Engineer: The target is a flavoprotein from Glycomycetaceae: MKVVYLIICGAGPAMHAVKFVQAAHAAGWDCHVIATPTGANFADLDALEATSGHPVTTEHRKPGTPRRDRPDANAVVIAPATANTICKLAAGIADTYALDVASEHIGLGIPTLVVPFANSALTGRAPYKRAIATLAEEDVIFLEIPEHKPHHGGPISEQFPWREAMAKAAKVATT

The starting nanobody, numbered sequentially along its chain, is: EVQLVESGGGVVQPGGSLRLSCVASRITLKDDFVAWYRQTPGNQRDWLATIFPKDETRYADSVKGRFTVSRDNAKNTVYLQMNSLRPEDTALYYCRDVNHSYWGQGTLVTVSS

The two are predicted to dock like this:
């Protein structure tokens, strides 16, 4: 069975991330969900566990506890990906468990798809543009969504391409 | 107003059985994700079982083999059959329609001698 990691960041679409897990299940994939600290506040953790069959992880394993029996990933999807996450990842900053996992899998050459969710004031900044270019040079794949102005992300959040993201991750991982 | 109502809780001896029901009004549970959880005082809710749109089921390891989730679309009802009950199964039991984020009010199950 193919394994996908979903890394959820702190943006509005995170509340509907169960749609990705449903798409993974329908495609015969085992989905394991990881959240950034802020992503965990946006996400519906109960729904994600109920649909994936796995707890959402947000932290490194505590010292002295047994390793979790989590399988290796065939693909990683970072969605929604905030400007903060994208910029940190491109700079090699891995100060959260989610960033550690993402950074390690990029370094391992595991297919990694990023679905950005950031307003135009953030995406227009040079640091963001450089971060996108840096990650693309490392074969990170981006699934673009329509732009939105600050504080106007609500309608776009509802139309977030969860099923398309899973389908694209599956396609990339099997080719 | 959307409501989910759990019922069938009660007091039972260890080794006993109960069947919980989750009945929805103003929404249909047909072809939807419905999950059962339980909660003890001072603890987070524990996921137990989920019935998927085509009646595929998944179970937490703690209840696998003892609990069975099922659906009766004609009655707009989801059931949790609980067998071989243990004192540690004592909790408030909730159903949830996952796609619409609706929760029931809970039904109390007490397993004691």
């Amino acid at each position: 069975m193919k394994v996908v990691y979903l890394i959820i960041c702190g943006a509005g679409p995170a509340m509907h991330a169960v749609k990705f897990v449903q798409a993974a299940h329908a495609a015969g994939w085992d989905c394991h969900v990881i959240a950034t600290p802020t992503g965990a506040n946006f996400a519906d953790l109960d729904a994600l566990e109920a649909t994936s069959g796995h707890p959402v992880t947000t932290e490194h394993r505590k010292p002295g506890t047994p390793r979790r029996d989590r399988p290796d990933a065939n693909a990683v999807v970072i969605a929604p990906a905030t400007a903060n996450t994208i910029c940190k990842l491109a700079a090699g900053i891995a100060d959260t468990y989610a960033l550690d996992v993402a950074s390690e899998h990029i370094g391992l050459g595991i297919p990694t798809l990023v679905v950005p969710f950031a307003n135009s004031a953030l995406t227009g900044r040079a640091p963001y543009k450089r971060a996108i270019a840096t990650l693309a040079e490392e074969d990170v794949i981006f699934l673009e969504i329509p732009e939105h102005k600050p504080h106007h992300g609500g309608p776009i959040s509802e139309q977030f391409p969860w099923r398309e993201a899973m389908a694209k991750a599956a396609k990339v991982a099997t080719t | 107003e959307v409501q989910l109502v759990e019922s069938g809780g009660g007091v039972v001896q260890p080794g006993g059985s109960l069947r919980l029901s989750c009945v929805a009004s103003r929404i249909t549970l047909k072809d939807d994700f419905v999950a059962w959880y339980r909660q003890t005082p001072g603890n987070q809710r524990d996921w137990l079982a989920t019935i998927f749109p085509k009646d595929e089921t998944r179970y937490a390891d703690s209840v696998k083999g003892r609990f069975t989730v099922s659906r009766d679309n004609a009655k707009n009802t989801v059931y949790l059959q609980m067998n071989s009950l243990r004192p540690e199964d004592t909790a408030l039991y909730y159903c949830r329609d996952v796609n619409h984020s609706y929760w029931g009010q809970g039904t109390l199950v007490t397993v004691s001698s």

Analyst: The structures and binding effects, however plausible, are computed rather than measured.

Engineer: The first mutant is F33Y+R96W. The nanobody's Phe33, in CDR1, rests against target Gln22 and Thr51, and Arg96, in CDR3, forms a salt bridge with target Asp44. Is it predicted to bind less well than the starting template?

Analyst: Yes, much weaker binding is predicted, with no reliable placement on the target. Tryptophan cannot replace the charge pair, which may explain it, though the two substitutions are not separated.

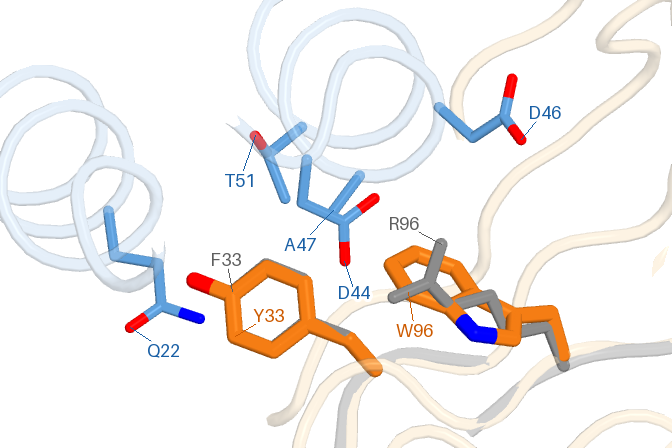
F33Y+R96W overlaid on the template's pose near target Gln22, Asp44 and Thr51, with old side chains gray, new ones orange and target residues blue. Each close-up shows one of several predicted models, with close polar atoms joined by dashes; the discussion ignores those that don't recur across predictions.

Engineer: F33L+T50D changes Phe33 and the CDR2 residue Thr50, which hydrogen-bonds to the backbone of target Ala50. Keep it or drop it?

Analyst: Drop it; predicted binding suffers badly, and the pose is uncertain. Leucine offers less surface than a ring, and aspartate may bury an unpaired charge.

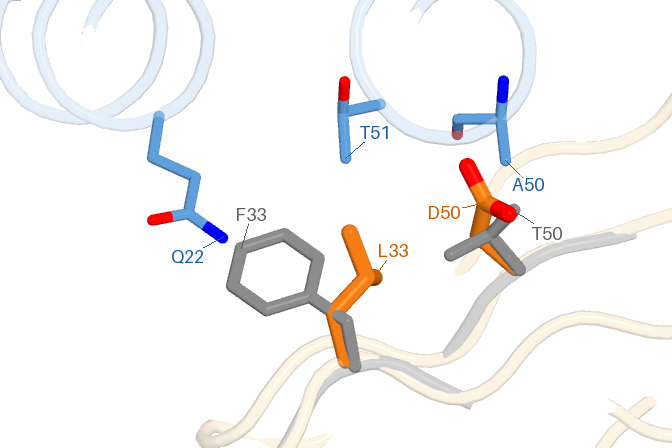
F33L+T50D overlaid on the template's pose, by target Gln22, Ala50 and Thr51.

Engineer: In CDR2, Arg58 hydrogen-bonds to target His25 and the backbone of Thr51 and Ser52. In CDR3, Asn99 bonds to target Gln22. Is R58Y+N99S likely to strengthen predicted binding?

Analyst: No, it is predicted to weaken it greatly, leaving no dependable pose. Tyrosine lacks arginine's multiple hydrogen-bond donors, and serine may fall short of Gln22.

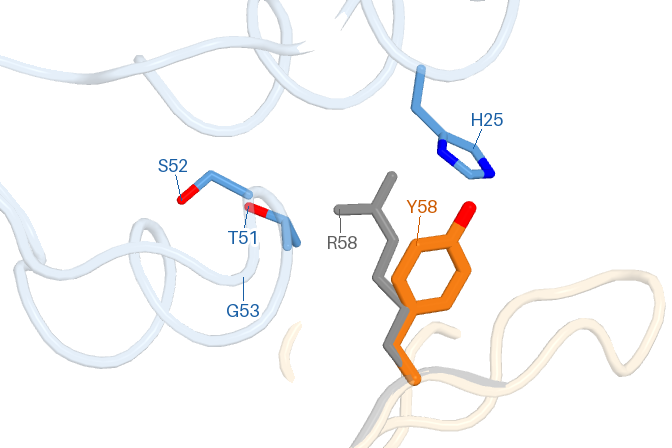
R58Y overlaid on the template's pose, by target His25, Thr51 and Ser52.

Engineer: R96L+S101T changes the partner of target Asp44 and a CDR3 serine that only grazes that aspartate. How would you characterise the impact on the bound state?

Analyst: The modelled bound state is strongly destabilised and poorly defined. Losing the salt bridge is the likelier cause, although threonine could contribute.

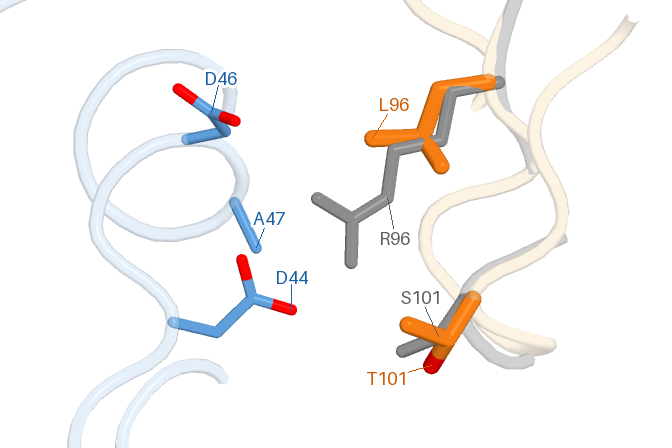
R96L+S101T overlaid on the template's pose, by target Asp44, Asp46 and Ala47.

Engineer: F52V+S101D alters Ser101 again, along with the CDR2 ring lying against target His25 and Thr51. How does it fare against the template?

Analyst: Far worse in the prediction, with no clear docking position. Valine probably leaves a gap, while the new aspartate may repel target Asp44.

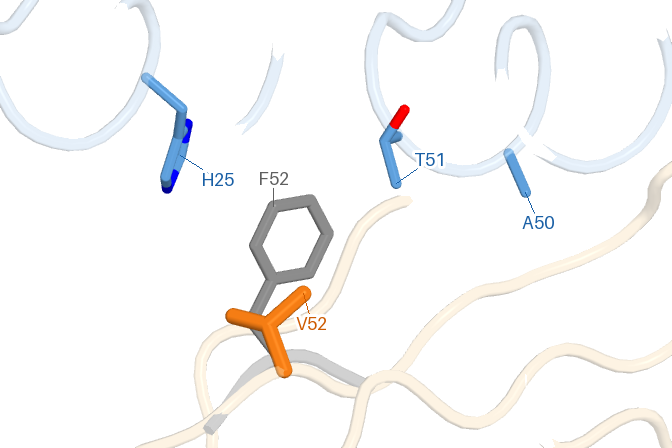
F52V overlaid on the template's pose, by target His25, Ala50 and Thr51.

Engineer: E56Q+R58H replaces both CDR2 residues that hydrogen-bond to target His25. Is it expected to bind less well than the template?

Analyst: Yes, far weaker binding is predicted, and the model cannot settle the complex. Both replacements can hydrogen-bond, but they give up charge, and histidine probably lacks arginine's reach to the target backbone.

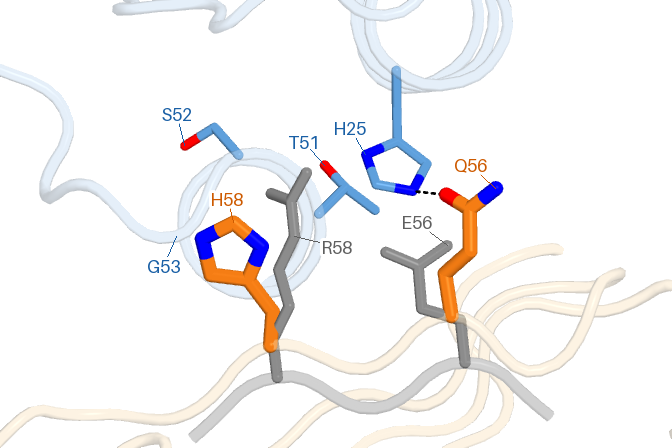
E56Q+R58H with target His25, Thr51, Ser52 and Gly53.

Engineer: T50Y+F52T puts a ring where the nanobody meets the backbone of target Ala50, and removes the ring beside His25 and Thr51. Keep or drop?

Analyst: Drop it; computed binding falls sharply, without a trustworthy pose. Tyrosine may crowd a tight spot while threonine underfills a wider one.

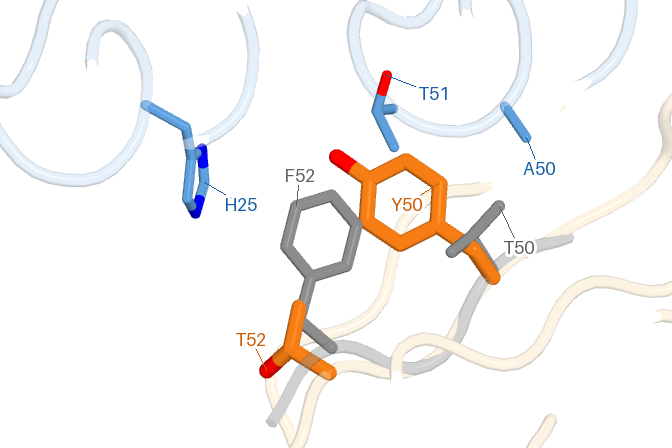
T50Y+F52T overlaid on the template's pose, by target His25, Ala50 and Thr51.

Engineer: F52Y+V98L changes that same ring and the CDR3 valine touching target Ala47. Is it likely to strengthen modelled binding?

Analyst: Yes, by a large predicted margin, and it becomes the template. Tyr52 keeps the ring's contacts and adds a hydrogen bond to the backbone of target Thr51. Leu98 spans target Ala47, Ala50 and Thr51, whose small side chains probably leave room for a longer hydrophobic partner. Either substitution could drive the gain.

Elsewhere, the nanobody's Phe33 now touches target His25, and its Trp103 leaves Asp46. Its Arg58 trades the bonds to His25 and Thr51 for a salt bridge with target Asp30.

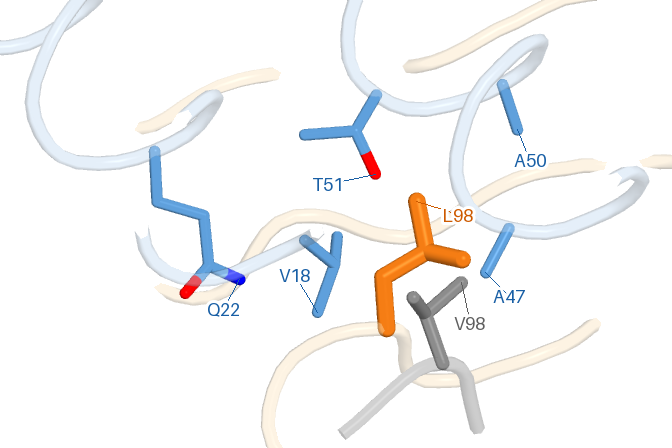
V98L with target Val18, Gln22, Ala47, Ala50 and Thr51.

Engineer: Y52G+L98G removes both of those side chains, which flank target Thr51. What is the impact on the bound state?

Analyst: It is predicted to be heavily destabilised, with no credible pose. Glycine offers nothing to pack with and may loosen both loops.

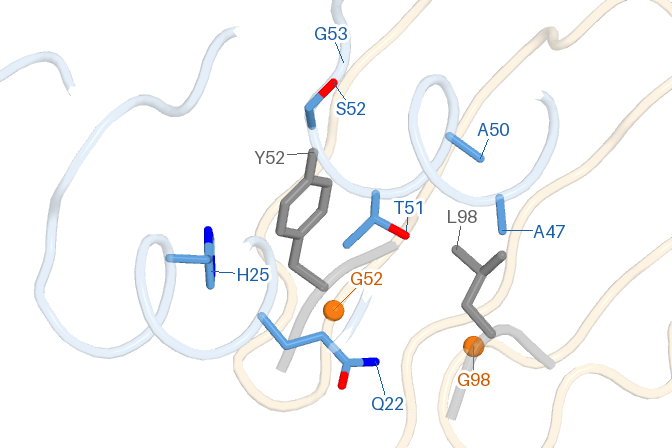
Y52G+L98G overlaid on the template's pose, by target His25, Ala47, Ala50 and Thr51.

Engineer: F33Y+S101I changes the ring now touching target Gln22, His25 and Thr51, plus the serine at the edge of Asp44. How does it fare?

Analyst: Far worse than the template, by prediction. Tyr33 stays against Gln22 and Thr51 and hydrogen-bonds to His25, Ile101 only brushes Asp44, and the nanobody's Trp103 returns to target Asp46. These contacts don't explain the loss.

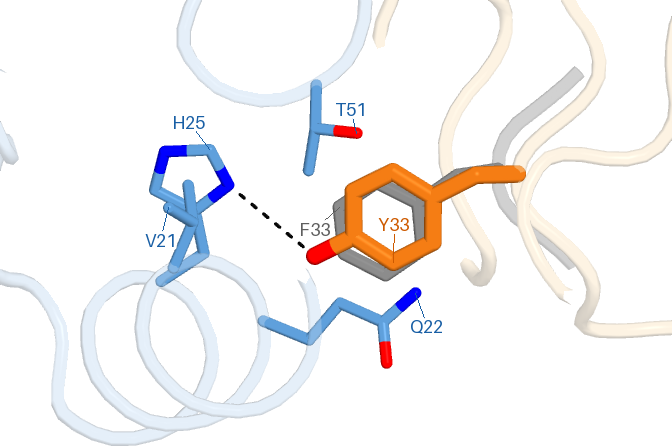
F33Y with target Val21, Gln22, His25 and Thr51.

Engineer: F33L+Y52P replaces both rings that meet target His25 and Thr51. Would you anticipate a drop in predicted binding?

Analyst: Yes, the predicted binding is much weaker, and no convincing arrangement emerges. Aromatic surface and a hydrogen-bonding hydroxyl are lost, and proline may distort CDR2.

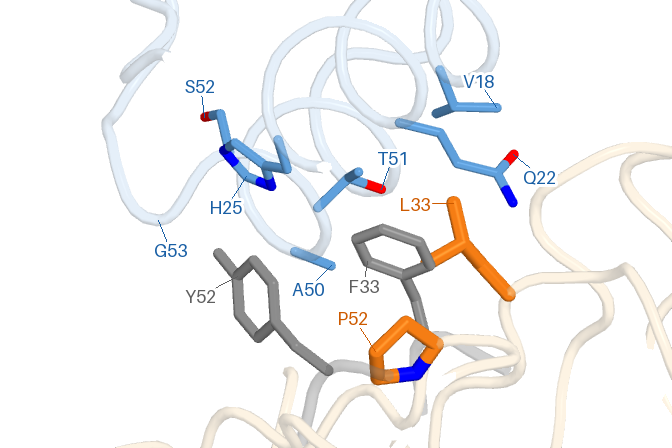
F33L+Y52P with target Gln22, His25, Thr51 and Ser52.

Engineer: T50G+L98N changes two residues touching target Ala50, with Leu98 also covering Ala47 and Thr51. Would you keep it?

Analyst: No; modelled binding suffers greatly, and the placement is unreliable. Glycine loses threonine's hydroxyl and methyl, while polar asparagine probably suits the alanine patch poorly.

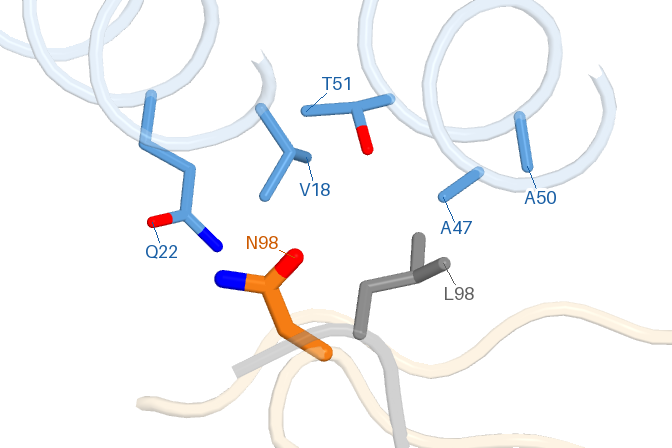
L98N overlaid on the template's pose, by target Ala47, Ala50 and Thr51.

Engineer: F33Y+S101N revisits the ring against target Gln22, His25 and Thr51, and the serine near Asp44. Is it expected to strengthen binding?

Analyst: Yes, it is predicted to bind better, and it becomes the template. Tyr33 again hydrogen-bonds to His25, Tyr52 gains a bond to the backbone of target Ser52, and Asn101 makes no lasting contact.

This mutant differs from F33Y+S101I only at position 101, so that residue matters despite hardly meeting the target. Perhaps asparagine suits the shape or solvent exposure of CDR3 better than isoleucine. How much Tyr33 itself contributes remains open.

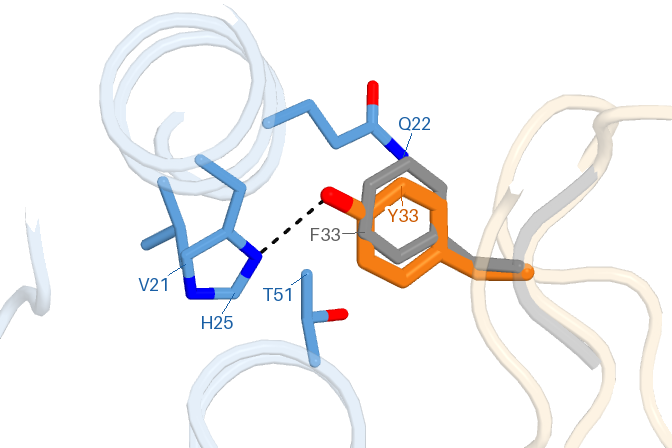
F33Y with target Val21, Gln22, His25 and Thr51.

Engineer: Consider K54G+R58K in CDR2. Lys54 has no stable contact, while Arg58 pairs with target Asp30 and hydrogen-bonds to His54 and the backbone of Ser52. What happens to the bound state?

Analyst: The computed bound state is severely destabilised and hard to place. Lysine keeps the charge but probably cannot bridge three partners as arginine's broad guanidinium group does. Glycine may also unsettle the loop.

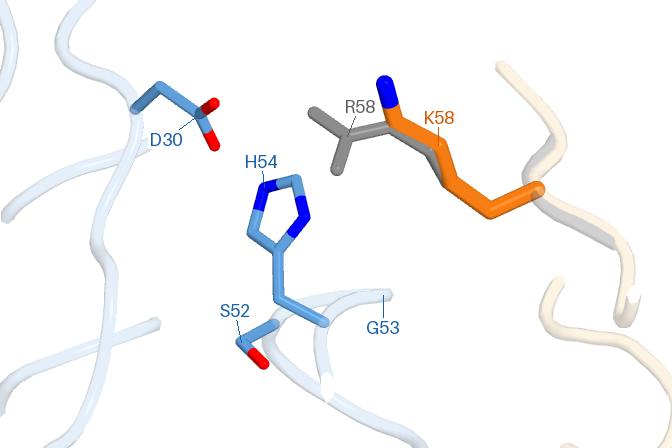
R58K overlaid on the template's pose, by target Asp30, Ser52 and His54.

Engineer: Y33F+R96E removes the hydroxyl bonded to target His25 and reverses the charge of a residue touching target Asp44 and Ala47. How does it fare?

Analyst: Far worse in the model, with no secure pose. Earlier templates accommodate Phe33, so repulsion between Glu96 and target Asp44 is the stronger suspect.

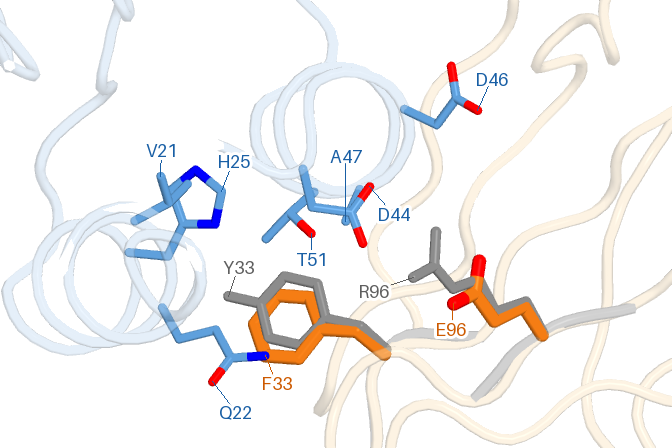
Y33F+R96E overlaid on the template's pose, by target His25, Asp44 and Ala47.

Engineer: Which design is best overall?

Analyst: The one carrying F33Y+F52Y+V98L+S101N, predicted to bind far better than the start, with a confidently modelled interface. Its sequence is: EVQLVESGGGVVQPGGSLRLSCVASRITLKDDYVAWYRQTPGNQRDWLATIYPKDETRYADSVKGRFTVSRDNAKNTVYLQMNSLRPEDTALYYCRDLNHNYWGQGTLVTVSS

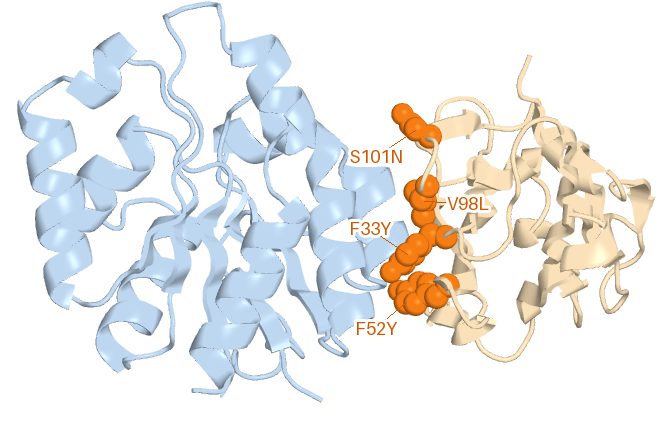
The final complex, with the target pale blue, the nanobody pale orange and side chains that differ from the start as orange spheres.

Engineer: What does this target want from a binder?

Analyst: The predictions favor close coverage of the target helices bearing Gln22 and His25, and Ala47, Ala50 and Thr51. On the nanobody, that means aromatic rings at 33 and 52, with tyrosines supplying hydrogen bonds in the best design, hydrophobic leucine at 98, compact threonine at 50, and Asn99 reaching target Gln22.

Around that core, they favor arginines at 58 and 96, facing target Asp30 and Asp44. The nanobody's framework also takes part, though untested: Tyr37 and Arg45 engage target Asp46, and Trp47 lies across Glu49, Ala50 and Gly53.

They argue against replacing either arginine, shrinking the rings, putting glycine or asparagine at 98, or putting bulk or charge at 50. Those lessons are tentative because the substitutions come in pairs. The cleanest comparison is at 101, where, alongside Tyr33, the predictions favor asparagine over isoleucine.